Client: Which surface of the target, a CBS domain-containing protein, does the binder cover?

Consultant: A mostly helical patch that mixes hydrophobic and charged side chains. Every structure and outcome here is a model's prediction, plausible but untested by experiment.

Client: The target sequence is: MLKAKDIMTKEVITVEPGATIDALARILIDNKISGVPVVDEKKRLKGIVTENDLIRKNKRLHIPTVIRLFDAFILLGSDRMENEIKKIVATTVDEICTKDVVSINEETSLDEIATIMAEQHIHLLPVLRDGVVAGIVGKADMVRAMTDEASK

The starting 81-residue minibinder is: SEEEEEKEIEELMEQIVELMEKNGSAEEAKKIFKKLKEAEDEDEKYDAMSELFKLVDKSGAGAIAFVEVMTLFVKVMRQSQ

The predicted pose of the binder on its target:
Amino acid sequence: MLKAKDIMTKEVITVEPGATIDALARILIDNKISGVPVVDEKKRLKGIVTENDLIRKNKRLHIPTVIRLFDAFILLGSDRMENEIKKIVATTVDEICTKDVVSINEETSLDEIATIMAEQHIHLLPVLRDGVVAGIVGKADMVRAMTDEASK
Amino acid sequence: SEEEEEKEIEELMEQIVELMEKNGSAEEAKKIFKKLKEAEDEDEKYDAMSELFKLVDKSGAGAIAFVEVMTLFVKVMRQSQ
Repeated sequence: MLKAKDIMTKEVITVEPGATIDALARILIDNKISGVPVVDEKKRLKGIVTENDLIRKNKRLHIPTVIRLFDAFILLGSDRMENEIKKIVATTVDEICTKDVVSINEETSLDEIATIMAEQHIHLLPVLRDGVVAGIVGKADMVRAMTDEASK
Repeated sequence: SEEEEEKEIEELMEQIVELMEKNGSAEEAKKIFKKLKEAEDEDEKYDAMSELFKLVDKSGAGAIAFVEVMTLFVKVMRQSQ
């Protein structure tokens, strides 16, 4: 039976809690990924942050309000507008990440992983060893693993 | 350095165009970037950036595009000082 350690991505791209959202956006676009584990300096899992969190969990970023601020430029002045945008860009990953993260261990079976992802609507599962991120299992990993099993 | 900041601005523009290609808005973004590069004062820069924010919203380019455009705004307006 395939397990998390057999199918996981071992070179895990991560971010620190103190990273800003512009740094996060760069990581996501450069690596063509939609989310990453948030880890401390010892690679211990602190959370998960995704592309959707940039808007949905960012209390400083309300797109219709930002657009209206641009329309009201004459009333606010350039210094005030610049300062508001700077505050939004300075938002940290810790402020928007999901801290109650569902995780698995290296021995978790493929069937159990599939069940967790389906029942809890999770697309990205960190694989932990003693609290340290050893890998990550995403939808692409699952598709690949299930395709390989079906072809046997 | 001033050269490093100009490189960062160009990289941001390229990344935004790439994000806009996925929704068919890359050519509109390029036209706005041309306006931004040709801008003679802060009001023209601000107008171009406003157009860009609205384009990203209308096109549905998503959260990463908005963050990149906000980062671009901060860097572009800082050049005026």

Each mutant is built on the best design so far, the template, and compared with it. Changed residues are the binder's, and their partners the target's. First comes Ala63→Pro in helix 4. The starting design has no dependable placement, so the alanine's partners are unknown. Is the change expected to increase affinity?

Consultant: No, a decrease is expected. The mutant cannot be placed reliably either, so contacts offer no explanation. The template stays.

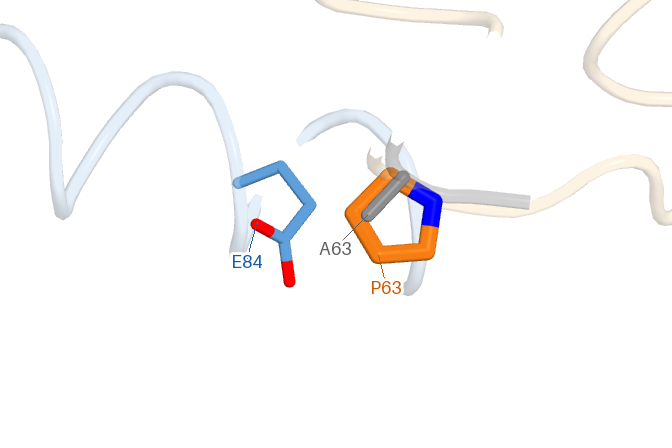
Ala63→Pro near target Glu84, with the old binder overlaid on the new pose; close-ups show old side chains gray, new ones orange and target residues blue. In every panel, a dashed line is a polar contact in that particular model; only those that persist from model to model count as bonds in the text.

Client: Is Glu68→Arg, also in helix 4 and without known partners, likely to harm binding?

Consultant: No, it is likely to be highly beneficial, and this becomes the template. The binder now has a well-defined position, with Arg68 forming a salt bridge to target Asp22 and packing against Ile29. Replacing repulsion from Asp22 with attraction probably outweighs having the target's positive Arg26 nearby.

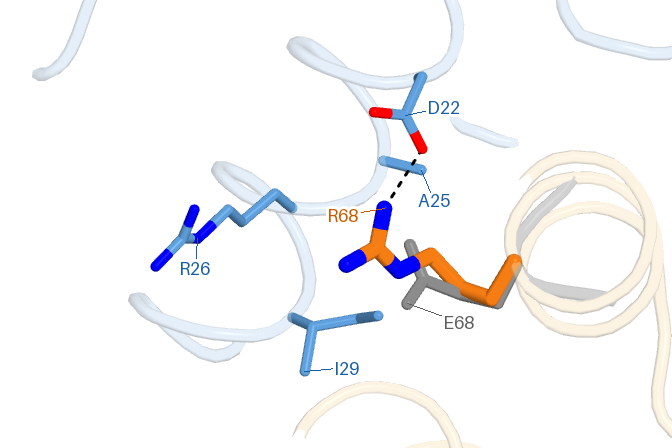
Glu68→Arg with target Asp22, Ala25, Arg26 and Ile29.

Client: Leu19 in helix 1 grazes target Ile29, and Asp57 in helix 3 rests against Ile63 and Ile67. Do Leu19→Asp and Asp57→Ile leave predicted affinity intact?

Consultant: No, it drops sharply, and the binder has no reliable placement. Isoleucine would seem to suit those neighbours, so the new charge at 19 may be disturbing the binder's fold, but either change could be responsible.

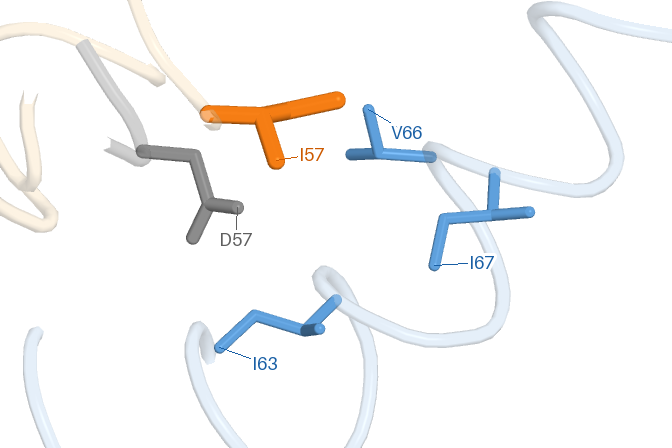
Asp57→Ile with target Ile63, Val66 and Ile67.

Client: In helix 3, Tyr46 hydrogen-bonds to the backbone of target Phe70 and packs against Phe70, Phe73, Ile74, Ser78 and Met81. Lys54 touches Ile67 and pairs with Asp71. Do Tyr46→Arg and Lys54→Leu weaken the modelled interaction?

Consultant: Yes, they weaken it. Arg46 only brushes Phe70, while Leu54 keeps the Ile67 contact but cannot form the salt bridge. Both losses plausibly matter.

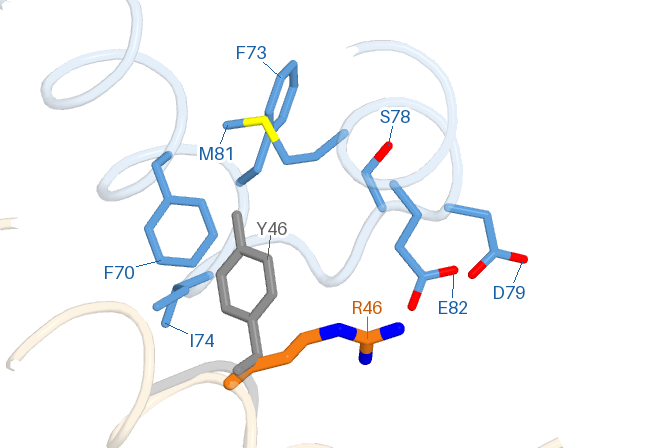
Tyr46→Arg with target Phe70, Phe73, Ile74, Ser78 and Met81.

Client: Are Leu19→Ile and Lys54→Glu, at the positions beside target Ile29 and the Ile67 and Asp71 pair, expected to increase affinity?

Consultant: No, a large decrease is expected, with no trustworthy binding position. Glutamate would face Asp71 with a like charge, although the branched isoleucine could also unsettle helix 1.

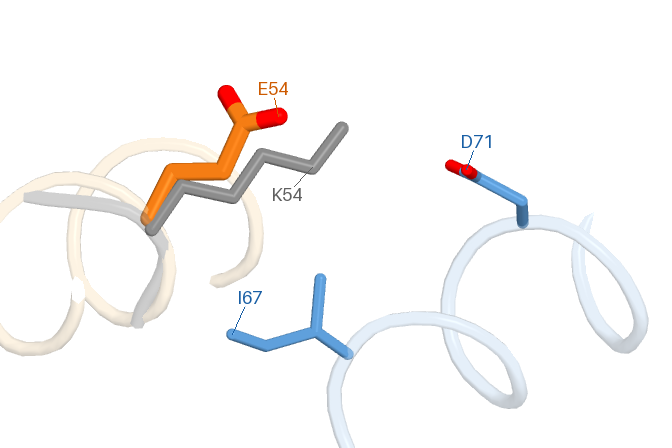
Lys54→Glu overlaid on the template's pose, with target Ile67 and Asp71.

Client: Is Tyr46→Glu alone, replacing the ring against target Phe70 and Phe73, likely to be harmful?

Consultant: Yes, likely harmful. Glu46 makes only glancing contact with Phe70, Ile74 and Ser78, and the backbone hydrogen bond is gone. This single change shows the tyrosine's value, probably as both a broad packing surface and a hydrogen-bond donor.

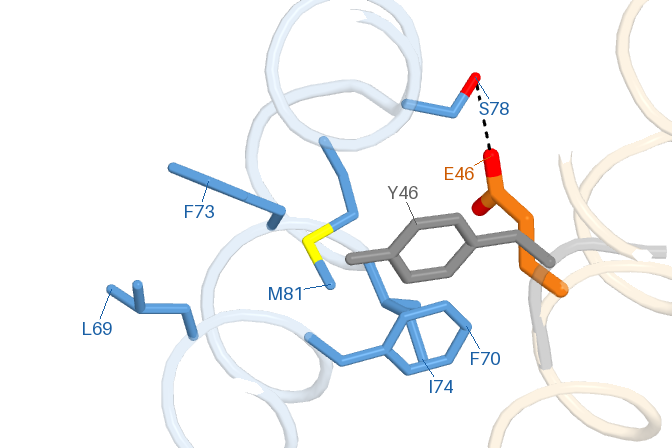
Tyr46→Glu with target Leu69, Phe70, Phe73, Ile74, Ser78 and Met81.

Client: In helix 4, Ile64 lies against target Leu28, Ile29 and Glu51, and Thr71 touches and hydrogen-bonds to Asp22. Does predicted affinity survive Ile64→Asn and Thr71→Ala?

Consultant: No, it falls steeply, and the placement becomes uncertain. Asparagine is a polar substitute in a largely greasy spot, and alanine has no hydroxyl for Asp22. Either could explain it.

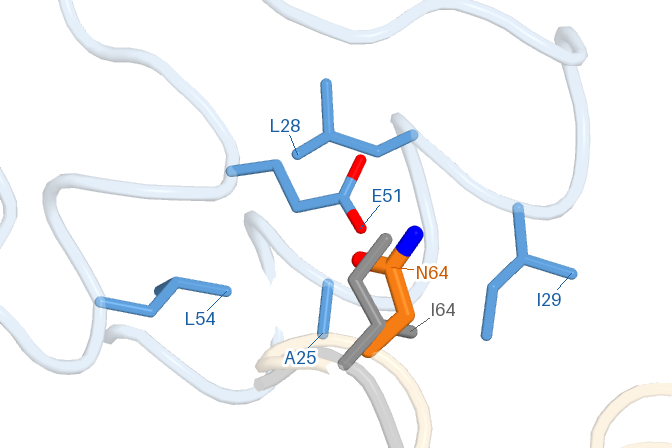
Ile64→Asn overlaid on the template's pose, with target Leu28, Ile29 and Glu51.

Client: Tyr46→Phe removes the hydroxyl beside target Phe70, and Arg78→Trp replaces a helix 4 residue that just reaches Glu82. Do they weaken the modelled interaction?

Consultant: Yes, it weakens. Trp78 packs against Met81 and Glu82, and Phe46 still meets Phe70 and Phe73, but without the backbone hydrogen bond. Binder Glu42 also loses its bond to target Ser78. The added packing apparently fails to compensate.

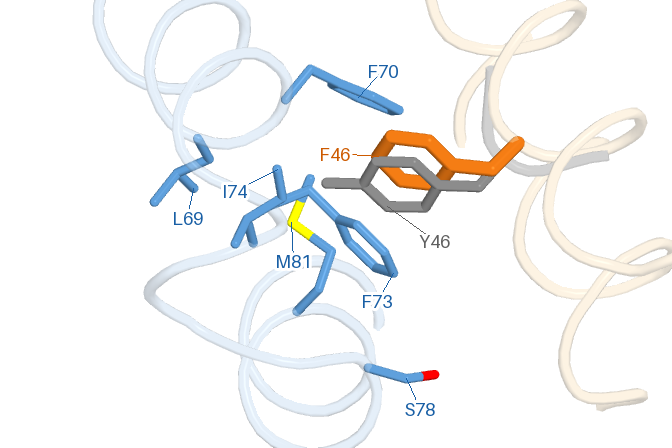
Tyr46→Phe with target Leu69, Phe70, Phe73, Ile74, Ser78 and Met81.

Client: Ala63 now sits against target Leu54 and Ile55, and Thr71 still bonds to Asp22. Should Ala63→Gly with Thr71→Pro increase affinity?

Consultant: No, a large decrease is expected, and no dependable pose emerges. Glycine removes a packing methyl, and proline removes the hydroxyl. Both may also destabilize helix 4.

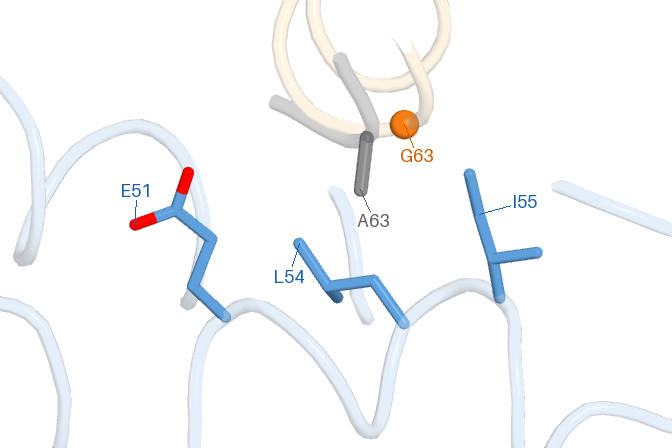
Ala63→Gly overlaid on the template's pose, with target Glu51, Leu54 and Ile55.

Client: Phe53 in helix 3 contacts target Val66 and Phe70, while Phe73 in helix 4 contacts Phe70, Met81, Glu82 and Ile85. Are Phe53→Tyr and Phe73→Leu likely to hurt binding?

Consultant: Yes, they are likely harmful. Tyr53 trades Val66 for Ile67, and the smaller Leu73 reaches only Phe70 and Ile85. Binder Tyr46 and Glu42 lose their hydrogen bonds too, suggesting that the fit around target Phe70 has shifted.

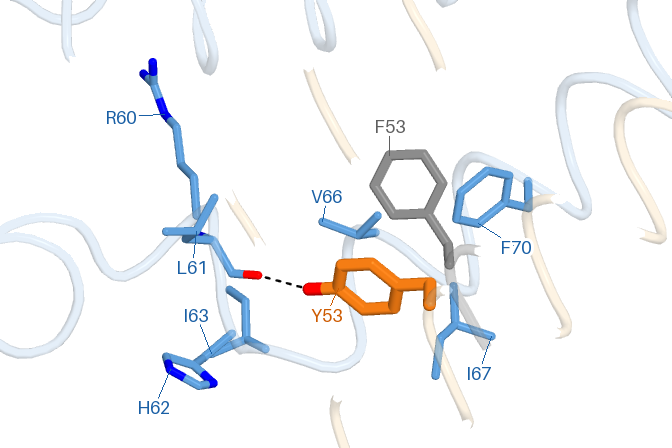
Phe53→Tyr with target Ile63, Val66, Ile67 and Phe70.

Client: Phe53→Gln replaces that same ring by target Val66 and Phe70. Val67→Ala shortens a helix 4 residue nestled against Ile21, Ala25 and Leu54. Is predicted affinity intact?

Consultant: No, it drops greatly, and the binder cannot be positioned with confidence. Both changes remove hydrophobic bulk, a likely cause, though their shares are unknown.

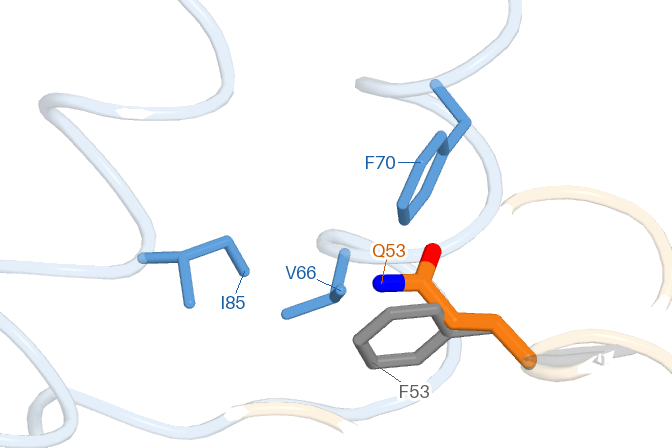
Phe53→Gln overlaid on the template's pose, with target Val66, Phe70 and Ile85.

Client: Arg68 pairs with target Asp22, and Gln81, at the binder's tail, hydrogen-bonds to Glu82. Do Arg68→Glu and Gln81→Tyr weaken the modelled interaction?

Consultant: Yes, severely, and the placement is again unreliable. Restoring the acid near Asp22 undoes the earlier gain and probably suffices to explain this, leaving the tyrosine's effect unclear.

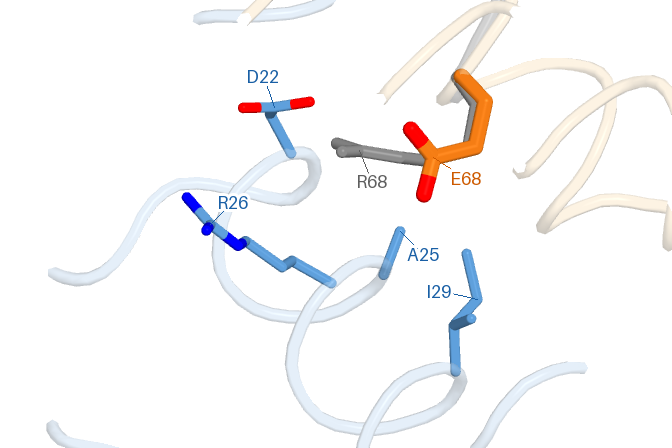
Arg68→Glu overlaid on the template's pose, with target Asp22, Ala25, Arg26 and Ile29.

Client: Ser50 in helix 3 touches target Phe70, and Val74 in helix 4 touches Ile85 and Lys86. Are Ser50→Arg and Val74→Leu expected to increase affinity?

Consultant: Yes, an increase is expected, and both enter the template. Arg50 keeps the Phe70 contact and joins binder Lys54 in pairing with target Asp71. Leu74 extends its packing to Glu82 and Val89. Better charge matching, fuller packing or both could account for the gain.

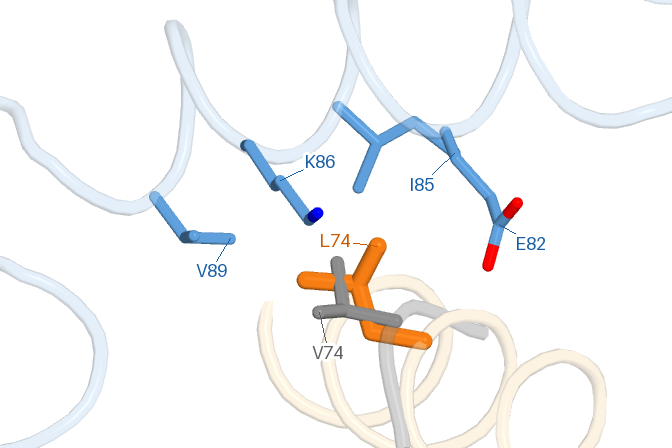
Val74→Leu with target Glu82, Ile85, Lys86 and Val89.

Client: Ala63 rests on target Leu54 and Ile55, and Met70, also in helix 4, on Leu61, Ile85 and Ile88. Are Ala63→Pro and Met70→Leu likely to be harmful?

Consultant: No, likely beneficial, and both are carried forward. Pro63 adds contact with Glu51, while Leu70 keeps Leu61 and Ile85 but loses Ile88. Binder Tyr46 gains a hydrogen bond to the backbone of target Leu69, and Phe53 now reaches Ile63 and Ile67, so the binder may sit more snugly. Proline alone fared worse in the starting design, so either its effect depends on context or the leucine supplies the gain.

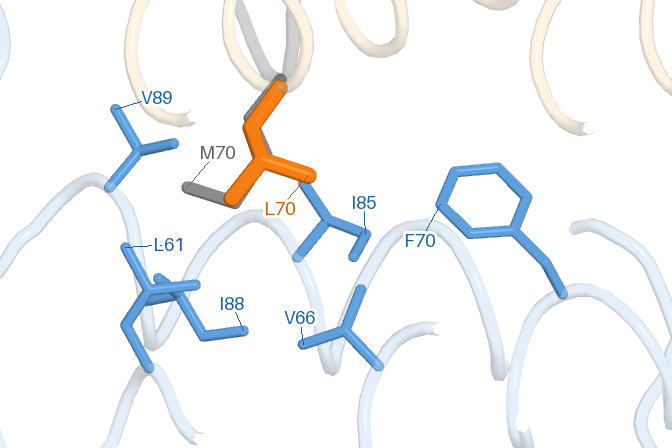
Met70→Leu with target Leu61, Ile85, Ile88 and Val89.

Client: Leu70 touches target Leu61 and Ile85, and Phe73 touches Phe70, Met81 and Ile85. Do Leu70→Met and Phe73→Tyr preserve predicted affinity?

Consultant: No, it drops. Met70 additionally reaches Val66, Ile88 and Val89, and Tyr73 touches Glu82 and bonds to the backbone of Ser78. Yet binder Tyr46 and Phe53 lose the contacts they just gained. Longer side chains here may compromise the seating of helix 3.

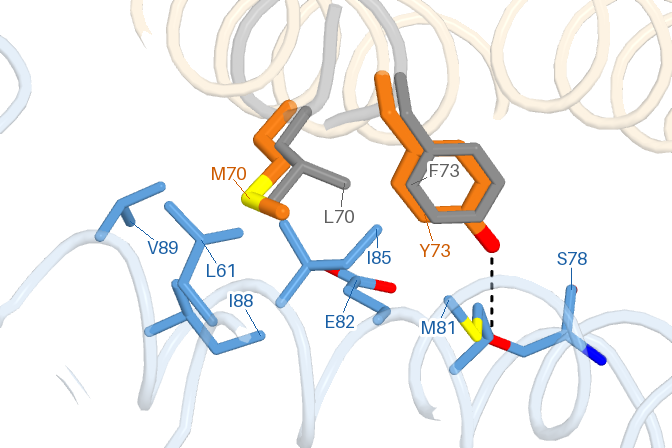
Leu70→Met and Phe73→Tyr with target Leu61, Ser78, Met81, Ile85, Ile88 and Val89.

Client: Met49 in helix 3 skims target Phe70, and Pro63 fits against Glu51, Leu54 and Ile55. Do Met49→Tyr and Pro63→Tyr weaken the modelled interaction?

Consultant: Yes, greatly. Tyr49 packs against Phe70, and Tyr63 leaves Glu51, reaching Ile63 and bonding to the backbone of Leu61. Binder Tyr46, however, loses its backbone hydrogen bonds. One or both new rings may push the binder out of position.

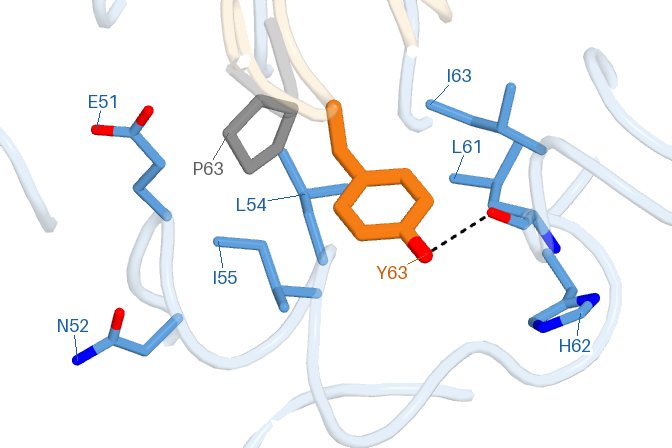
Pro63→Tyr with target Glu51, Leu54, Ile55, Leu61 and Ile63.

Client: Tyr46 bonds to the backbone of target Leu69 and Phe70, and Val67 packs against Ile21, Ala25 and Leu54. Are Tyr46→Phe and Val67→Ile expected to increase affinity?

Consultant: No, a decrease is expected. Phe46 keeps aromatic packing and touches Met81, but cannot make those bonds. Ile67 exchanges Leu54 for Asp22 and Leu61, while binder Leu70 loses Leu61. The missing hydroxyl is again a suspect, though crowding by isoleucine may contribute.

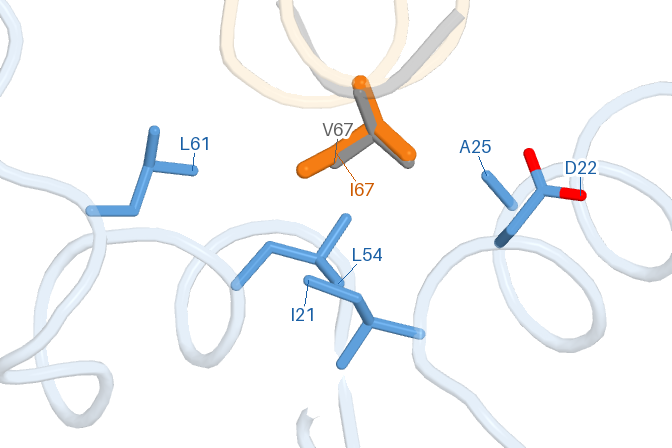
Val67→Ile with target Ile21, Asp22, Ala25, Leu54 and Leu61.

Client: Which design is best overall?

Consultant: The template carrying Ser50→Arg, Ala63→Pro, Glu68→Arg, Met70→Leu and Val74→Leu. It has a confidently modelled interface and is predicted to bind far better than the start.

Its sequence is: SEEEEEKEIEELMEQIVELMEKNGSAEEAKKIFKKLKEAEDEDEKYDAMRELFKLVDKSGAGPIAFVRVLTLFLKVMRQSQ

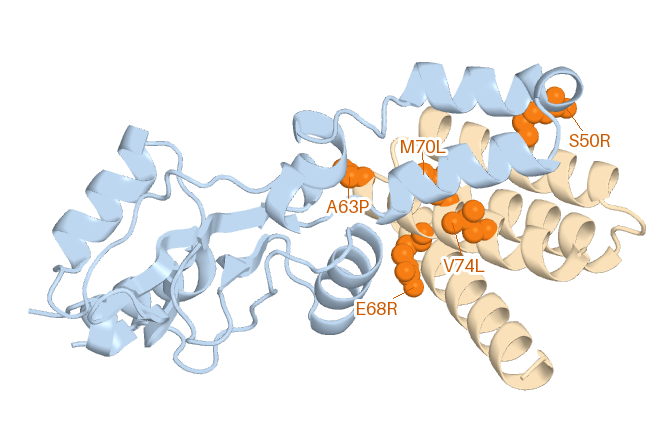
The final complex, with the target pale blue, the binder pale orange and side chains that differ from the start as orange spheres.

Client: What does this target want from a binder?

Consultant: The predictions favor hydrophobic packing from helices 3 and 4, supported by matched charges. The clearest evidence is for binder Arg68 facing target Asp22, and for Tyr46, whose ring packs against target Phe70 and Phe73 while it hydrogen-bonds to the backbone.

The rest comes from paired changes and is less certain. Favored binder residues are the positive Arg50 and Lys54 beside target Asp71, a hydroxyl at 71 for target Asp22, and phenylalanines at 53 and 73 around target Phe70. Along helix 4, compact Pro63 and the aliphatic Ile64, Val67, Leu70 and Leu74 cover the target's hydrophobic surface.

The predictions argue against acids at binder positions 46, 54 and 68, polar replacements at 53 and 64, and bulky rings at 49 and 63. Extra contacts are no guarantee of improvement, especially when they cost Tyr46 its hydrogen bonds.